Q: How does a small protein cover a patch of leucines, isoleucine and phenylalanine while accommodating the charged side chains around it? That is the problem at this site on a bacterial ArsR family transcriptional regulator.

The target: MAKDLLNILKCLCDENRLRMLCLLRKKPLFVCEIESILKMNQSNVSKHLAKLKDNEIINSEKESQFVKYIINEEIIKKYPFINDIIEEALKFEKCKKDMEILNSIKSSGIFICKTKK

The starting minibinder: GLEDLEKARRILQELLRKMEEILRNNPDPDEQRRQEERVIEELEKKNGPDWKKEIAEIFPALEGKDFPLFLLIIKALLKAYEAEVAKAKQQQ

Structure prediction before any mutation:
């Protein structure tokens, strides 16, 4: 049995991490955007994102002075069931509401991350 | 190995069947949780210490979660093991 498969499944046993994956499946996001949509503080969001990154489910990219997170398509190729899990998670009411907020932000074109001075 | 993967798959199939039965027969979330605990104890007695080998760390991660999340993860886990069994058989 692939040890990384088991660790990935354990990582997916959390409602908040599933909510983050539902958002990131749609588009890459900055931490501050995830904080705003999920209404979670930075410490909790960063902790969960670190777990997802440690299991290679997401990657991070530095864009200017901010960090942006994206789905790791290589792990999706290796384990296609991850997409199936995300699709099922989208049926949860919290995930539906999160996606509505995300779509609202896209329509308004609002950048909600604060610029570091 | 393949033998361990098939054992885990069969245990998950039984767990899923029993969880779906709990959902159908028990609308009360507190009773669902009590019945879930009983099913896990029965599986441990039936399969001995080996039943938890590859899935043992998953159940602690699911402890205290609501039943729809638990059921979703068990369904997903079964699907993952079915795929892994198929891959292992092709590599033999």
């Amino acid at each position: 049995m692939a040890k990384d498969l088991l660790n990935i499944l354990k990582c997916l046993c959390d409602e908040n991490r599933l909510r983050m994956l539902c958002l990131l499946r749609k588009k890459p996001l900055f931490v501050c955007e995830i904080e705003s949509i999920l209404k979670m503080n930075q410490s909790n969001v960063s902790k969960h994102l670190a777990k997802l990154k440690d299991n290679e489910i997401i990657n991070s990219e530095k864009e200017s002075q901010f960090v942006k997170y994206i789905i790791n398509e290589e792990i999706i190729k290796k384990y296609p069931f991850i997409n199936d899990i995300i699709e099922e998670a989208l049926k949860f009411e919290k995930c539906k509401k999160d996606m509505e907020i995300l779509n609202s932000i896209k329509s308004s074109g609002i950048f909600i991350c604060k610029t570091k001075k | 190995g393949l033998e361990d993967l098939e054992k885990a798959r069969r245990i998950l199939q039984e767990l899923l069947r029993k969880m779906e039965e709990i959902l159908r027969n028990n609308p009360d979330p507190d009773e669902q949780r009590r019945q879930e605990e009983r099913v896990i104890e029965e599986l441990e007695k039936k399969n001995g210490p080996d039943w938890k080998k590859e899935i043992a760390e998953i159940f602690p991660a699911l402890e205290g979660k609501d039943f729809p999340l638990f059921l979703l993860i068990i369904k997903a886990l079964l699907k993952a093991y079915e795929a892994e069994v198929a891959k292992a058989k092709q590599q033999q």

A: Its third and fourth helices and the loop between them lie across target L6, L9, C13, F81, I85 and F92, with salt bridges to target K10, D14 and D84. All structures and binding effects here are computed, not measured. Swaps are always in the binder, and each mutant is compared with the template, the best design so far.

Q: What does E57R+E84K do?

A: Predicted binding is weaker, and no reliable pose emerges. E57, on helix 3, pairs with target K10, while E84, on helix 4, touches target L5. Arginine would turn that salt bridge into repulsion, though either charge reversal could be responsible.

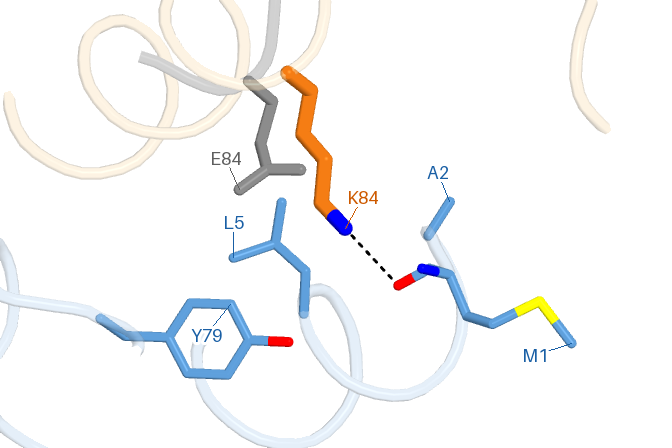
E84K near target M1, A2 and L5, with the old side chain gray, the new one orange and target residues blue. Here and below, any dashes link polar atoms that lie close in one sampled model; the text goes by what most predictions agree on, which may be fewer bonds.

Q: And K79R+A80N?

A: It ranks worse, with an uncertain pose. On helix 4, K79 pairs with target D84 and A80 rests on target F81. Arginine keeps the charge, so polar asparagine against an aromatic ring is the likelier problem.

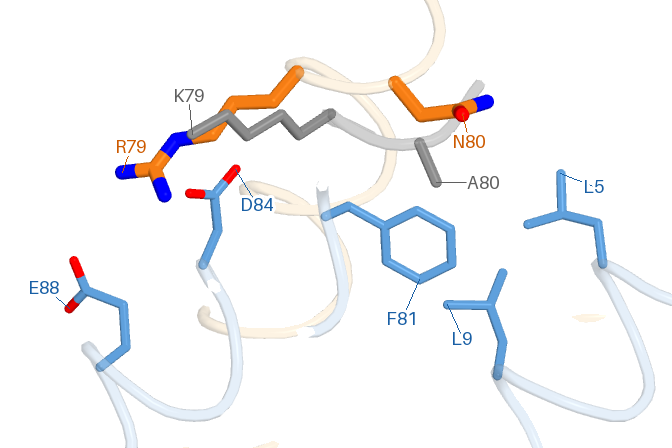
K79R and A80N near target F81, D84 and E88.

Q: What about A61K+A80V+E84D?

A: The ranking is about level, so the template stays. In the loop, K61 keeps alanine's contact with target C13 but nears the like charge of target R17. The pose shifts: position 80 moves from target F81 to L5, position 84 from target L5 to A2, and helix 4 loses contacts with target I85 and F92.

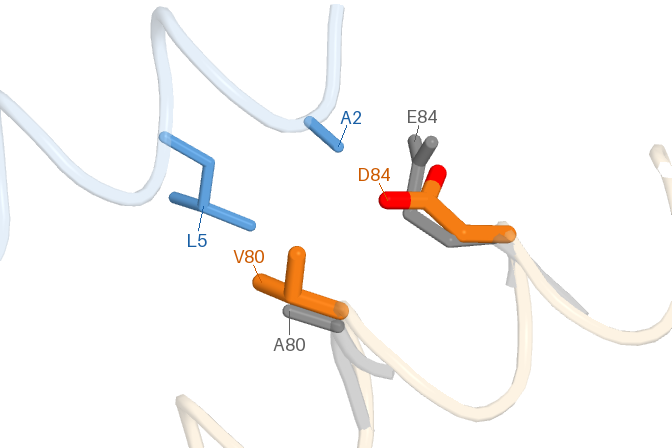
A80V and E84D near target A2 and L5, with the old binder laid onto the new pose.

Q: How does A61V+A76G fare?

A: This mutant ranks better and becomes the template. Position 61 moves from target C13 to K10, and binder L69 picks up C13. A76 rests on target I85, whereas glycine only grazes that area. Losing the methyl may let helix 4 settle differently, but neither swap is tested alone.

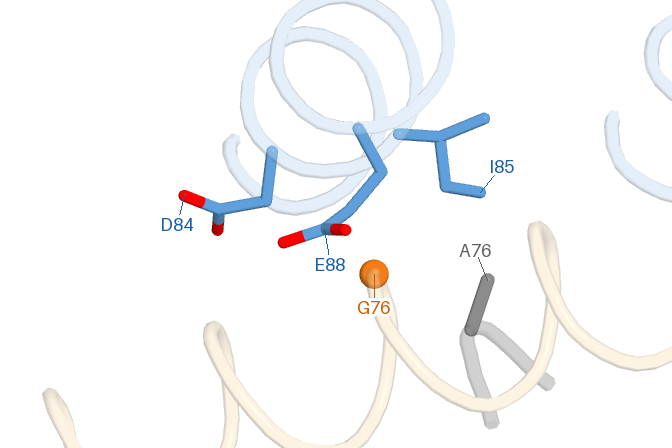
A76G beside target D84, I85 and E88.

Q: What happens with E57Q+L69I?

A: Predicted binding weakens. Position 57, touching target L6 in the template, now hydrogen-bonds to target K10. Position 69, early in helix 4, trades target C13 and D14 for E15, L18 and F92. Losing the negative charge near K10 or the C13 contact could explain it.

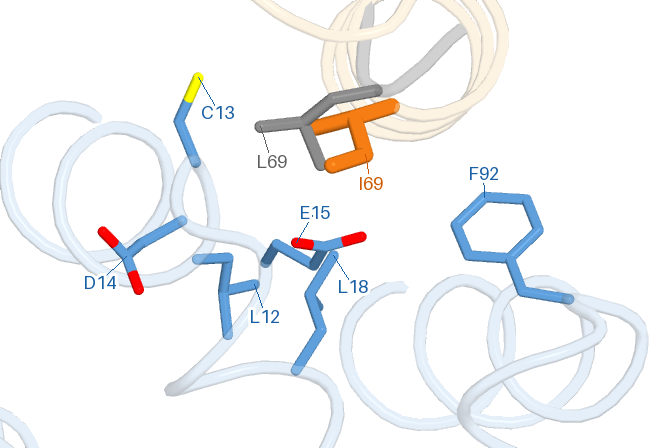
L69I among target C13, D14, E15, L18 and F92.

Q: And V61E+L72Y?

A: It ranks far worse, without a dependable pose. V61 lies against target K10, and L72, on helix 4, against target L18, E88, A89 and F92. Tyrosine may be too bulky there, and glutamate may suit the loop poorly despite the nearby lysine.

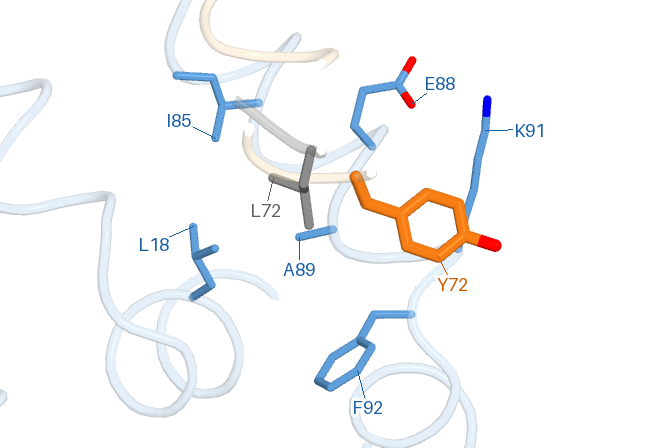
L72Y near target L18, E88, A89 and F92.

Q: What about V61E+A80K?

A: Predicted binding is much weaker, and the pose is unresolved. Lysine puts a long, charged chain where alanine meets target F81. V61E appears in both this mutant and the previous one, making it a suspect, though never an isolated one.

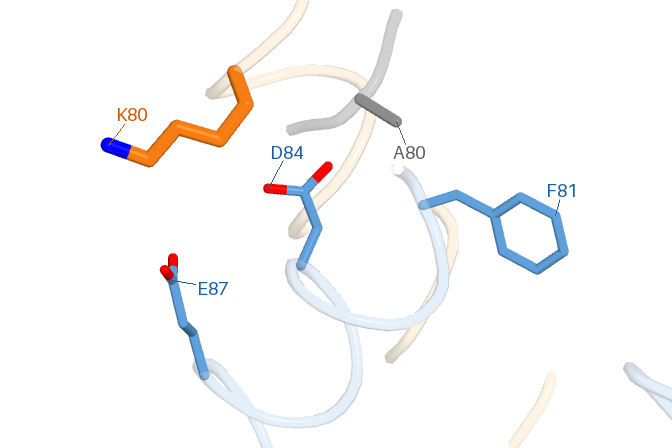
A80K near target F81, D84 and E87, with the mutant laid onto the earlier design's pose.

Q: What comes of L12F+L72A?

A: The design ranks far worse and has no trustworthy pose. Alanine gives up much of leucine's reach toward target L18 and F92. Binder L12, on helix 1, has no consistent target contact, so phenylalanine might disturb the binder's own packing.

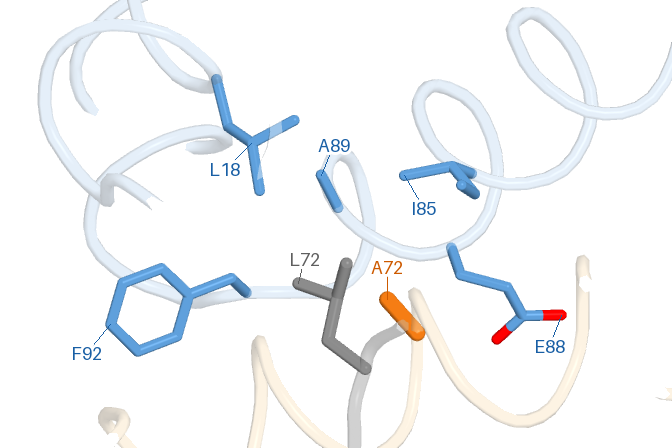
L72A near target L18, E88, A89 and F92.

Q: And K75L+G76N?

A: It ranks worse, with no clear placement. On helix 4, leucine removes a positive charge lying against target E88. Asparagine adds polar bulk where glycine skims target D84, I85 and E88. Either could hurt.

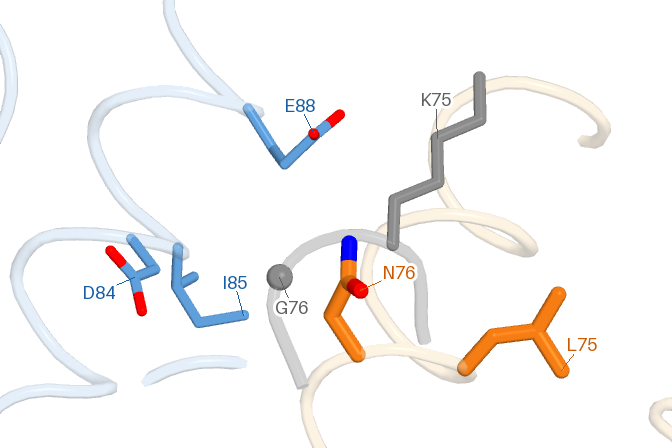
K75L and G76N facing target D84, I85 and E88.

Q: How about E54K+L62N+L69E?

A: Predicted binding is far weaker, and no pose is convincing. E54, on helix 3, only brushes target M1 and L6, but both leucines cover target C13. Polar replacements plausibly spoil that cover, and E69 would bring an acid near target D14 and E15.

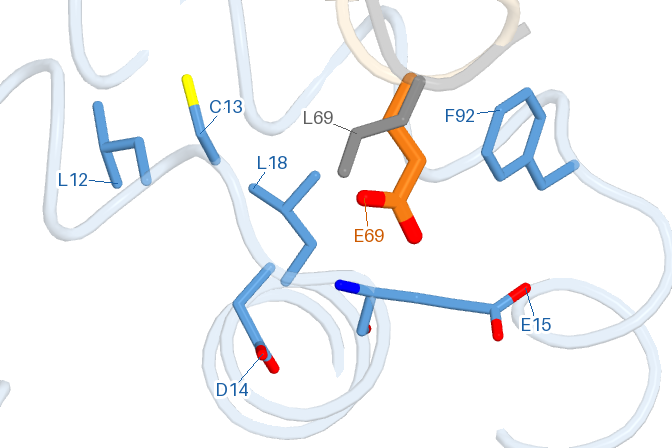
L69E near target C13, D14 and E15, with the mutant laid onto the earlier design's pose.

Q: What does E54D+A56D+L69I do?

A: Predicted binding is much stronger, making this the template. The shorter D54 now sits against target M1 and L6, while position 56 stays off the interface. I69 reaches target E15, L18 and F92, this time keeping C13. Binder F59 replaces L62 on target C13, and binder I58 and Y81 regain target L6 and M1. The gain belongs to the combination, since L69I also appears in a mutant that ranks worse.

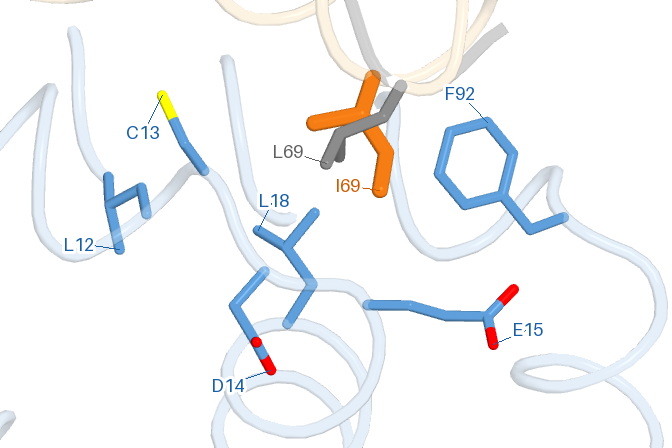
L69I among target C13, E15, L18 and F92.

Q: And L5D+E57Q+K65T?

A: That ranks far worse. In this template, E57 forms salt bridges with target K3 and K10; neutral glutamine keeps only the contact with target L6. In the loop, T65 newly touches target C13, while position 5, on helix 1, stays clear of the target. Binder D54 and I58 also lose contacts.

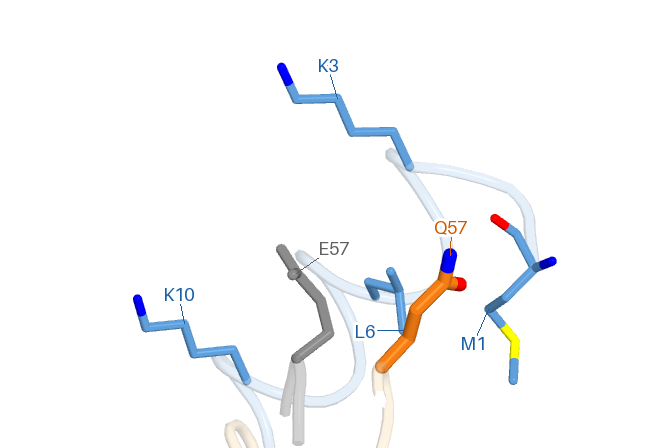
E57Q near target K3, L6 and K10.

Q: What about E57Q+K65T alone?

A: Predicted binding is again much weaker, so the drop does not require L5D. Both salt bridges vanish, T65 only grazes target C13, and binder F59 leaves it. K65 has no consistent target contact in the template, which points toward the lost charge at 57.

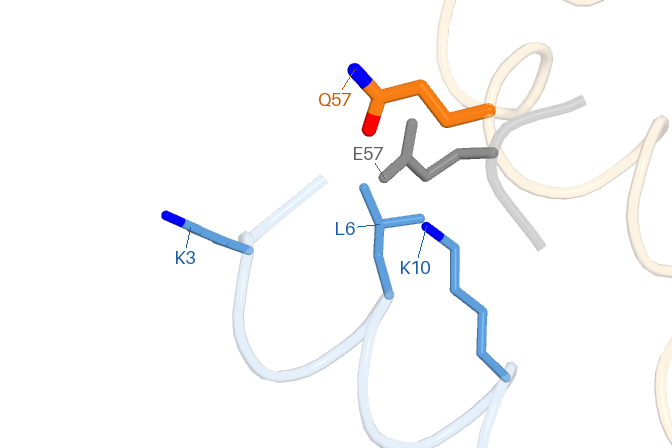
E57Q beside target K3, L6 and K10.

Q: How does D50A+L72A fare?

A: It ranks better and takes over as template. Loop position 50 has no lasting target contact either way. Position 72 gives up target I85, A89 and F92, keeping only E88, while binder I73 picks up I85. The contacts do not readily explain the gain. Leucine is evidently dispensable here, so the earlier L12F+L72A result may reflect L12F or the different template.

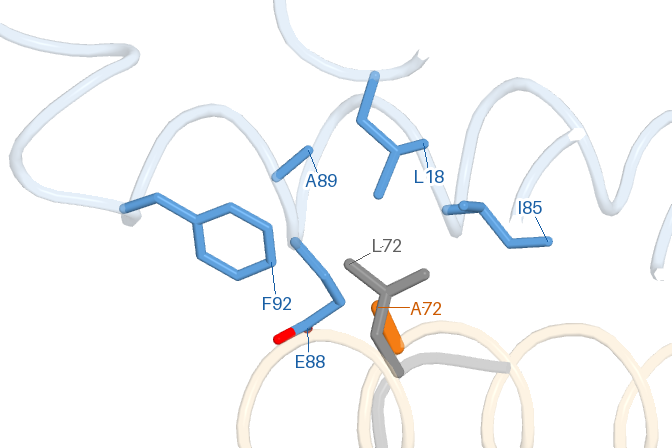
L72A near target I85, E88, A89 and F92.

Q: What happens with E57Q+F70W?

A: Predicted binding is far weaker. Q57 touches target L6 but loses K10 and its salt bridge. Position 70, on helix 4, has no regular target contact with either ring. Every mutant containing E57Q ranks worse, suggesting that the charge matters, although the swap always has company.

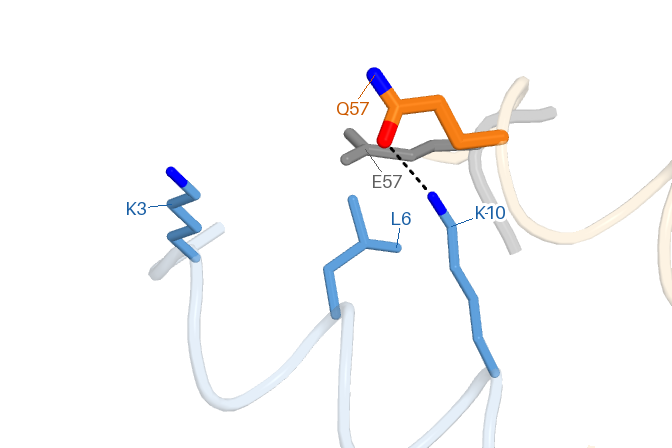
E57Q facing target K3, L6 and K10.

Q: And G76A+K87R?

A: This one ranks far worse. Alanine presses on target F81 and I85, which glycine scarcely reaches, and position 87 stays off the target. Binder K79 gains a salt bridge with target D84, but binder D54, I58 and F59 lose target M1, L6 and C13. The methyl may tilt the binder, costing contacts at a distance.

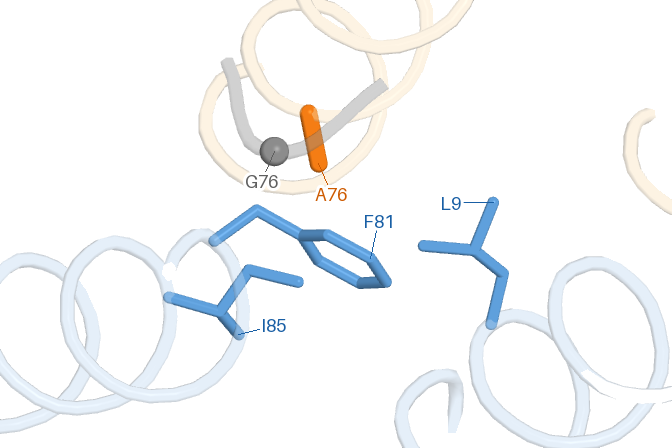
G76A near target L9, F81 and I85.

Q: Which design comes out best overall?

A: The one carrying D50A+E54D+A56D+A61V+L69I+L72A+A76G. It ranks far better than the start, and its predicted interface is confident.

Its sequence: GLEDLEKARRILQELLRKMEEILRNNPDPDEQRRQEERVIEELEKKNGPAWKKDIDEIFPVLEGKDFPIFLAIIKGLLKAYEAEVAKAKQQQ

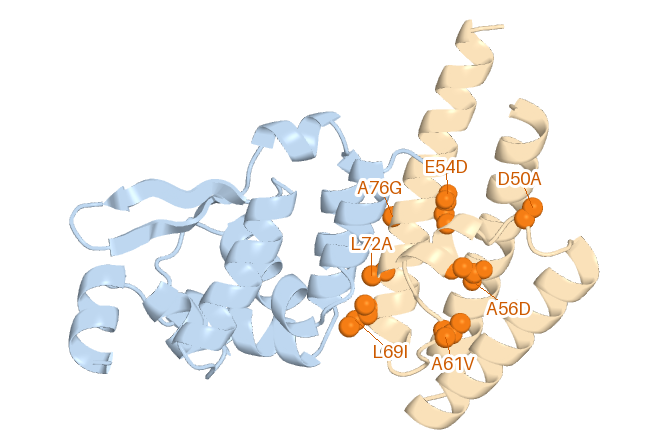
The final complex, with the target pale blue, the binder pale orange and side chains that differ from the start as orange spheres.

Q: So what does this target want from a binder?

A: The predictions favor a nonpolar center. Binder I58 and L77 cover target L9, F59 covers target C13, and I69 and I73 span target L12, C13, L18, I85 and F92. Small side chains suit the helix 4 face: glycine at 76, alanine at 80 against target L5 and F81, and, in the final setting, alanine at 72.

Around the rim, they favor an acid at 57 for target K10, with D54 against target M1 and L6, and lysines at 75 and 79 beside target E88 and D84.

They disfavor neutralizing or reversing the charge at 57, glutamate at 61, polar replacements at 62, 69 or 80, and added bulk at 72 or 76. Each preference is inferred from swaps made in combination.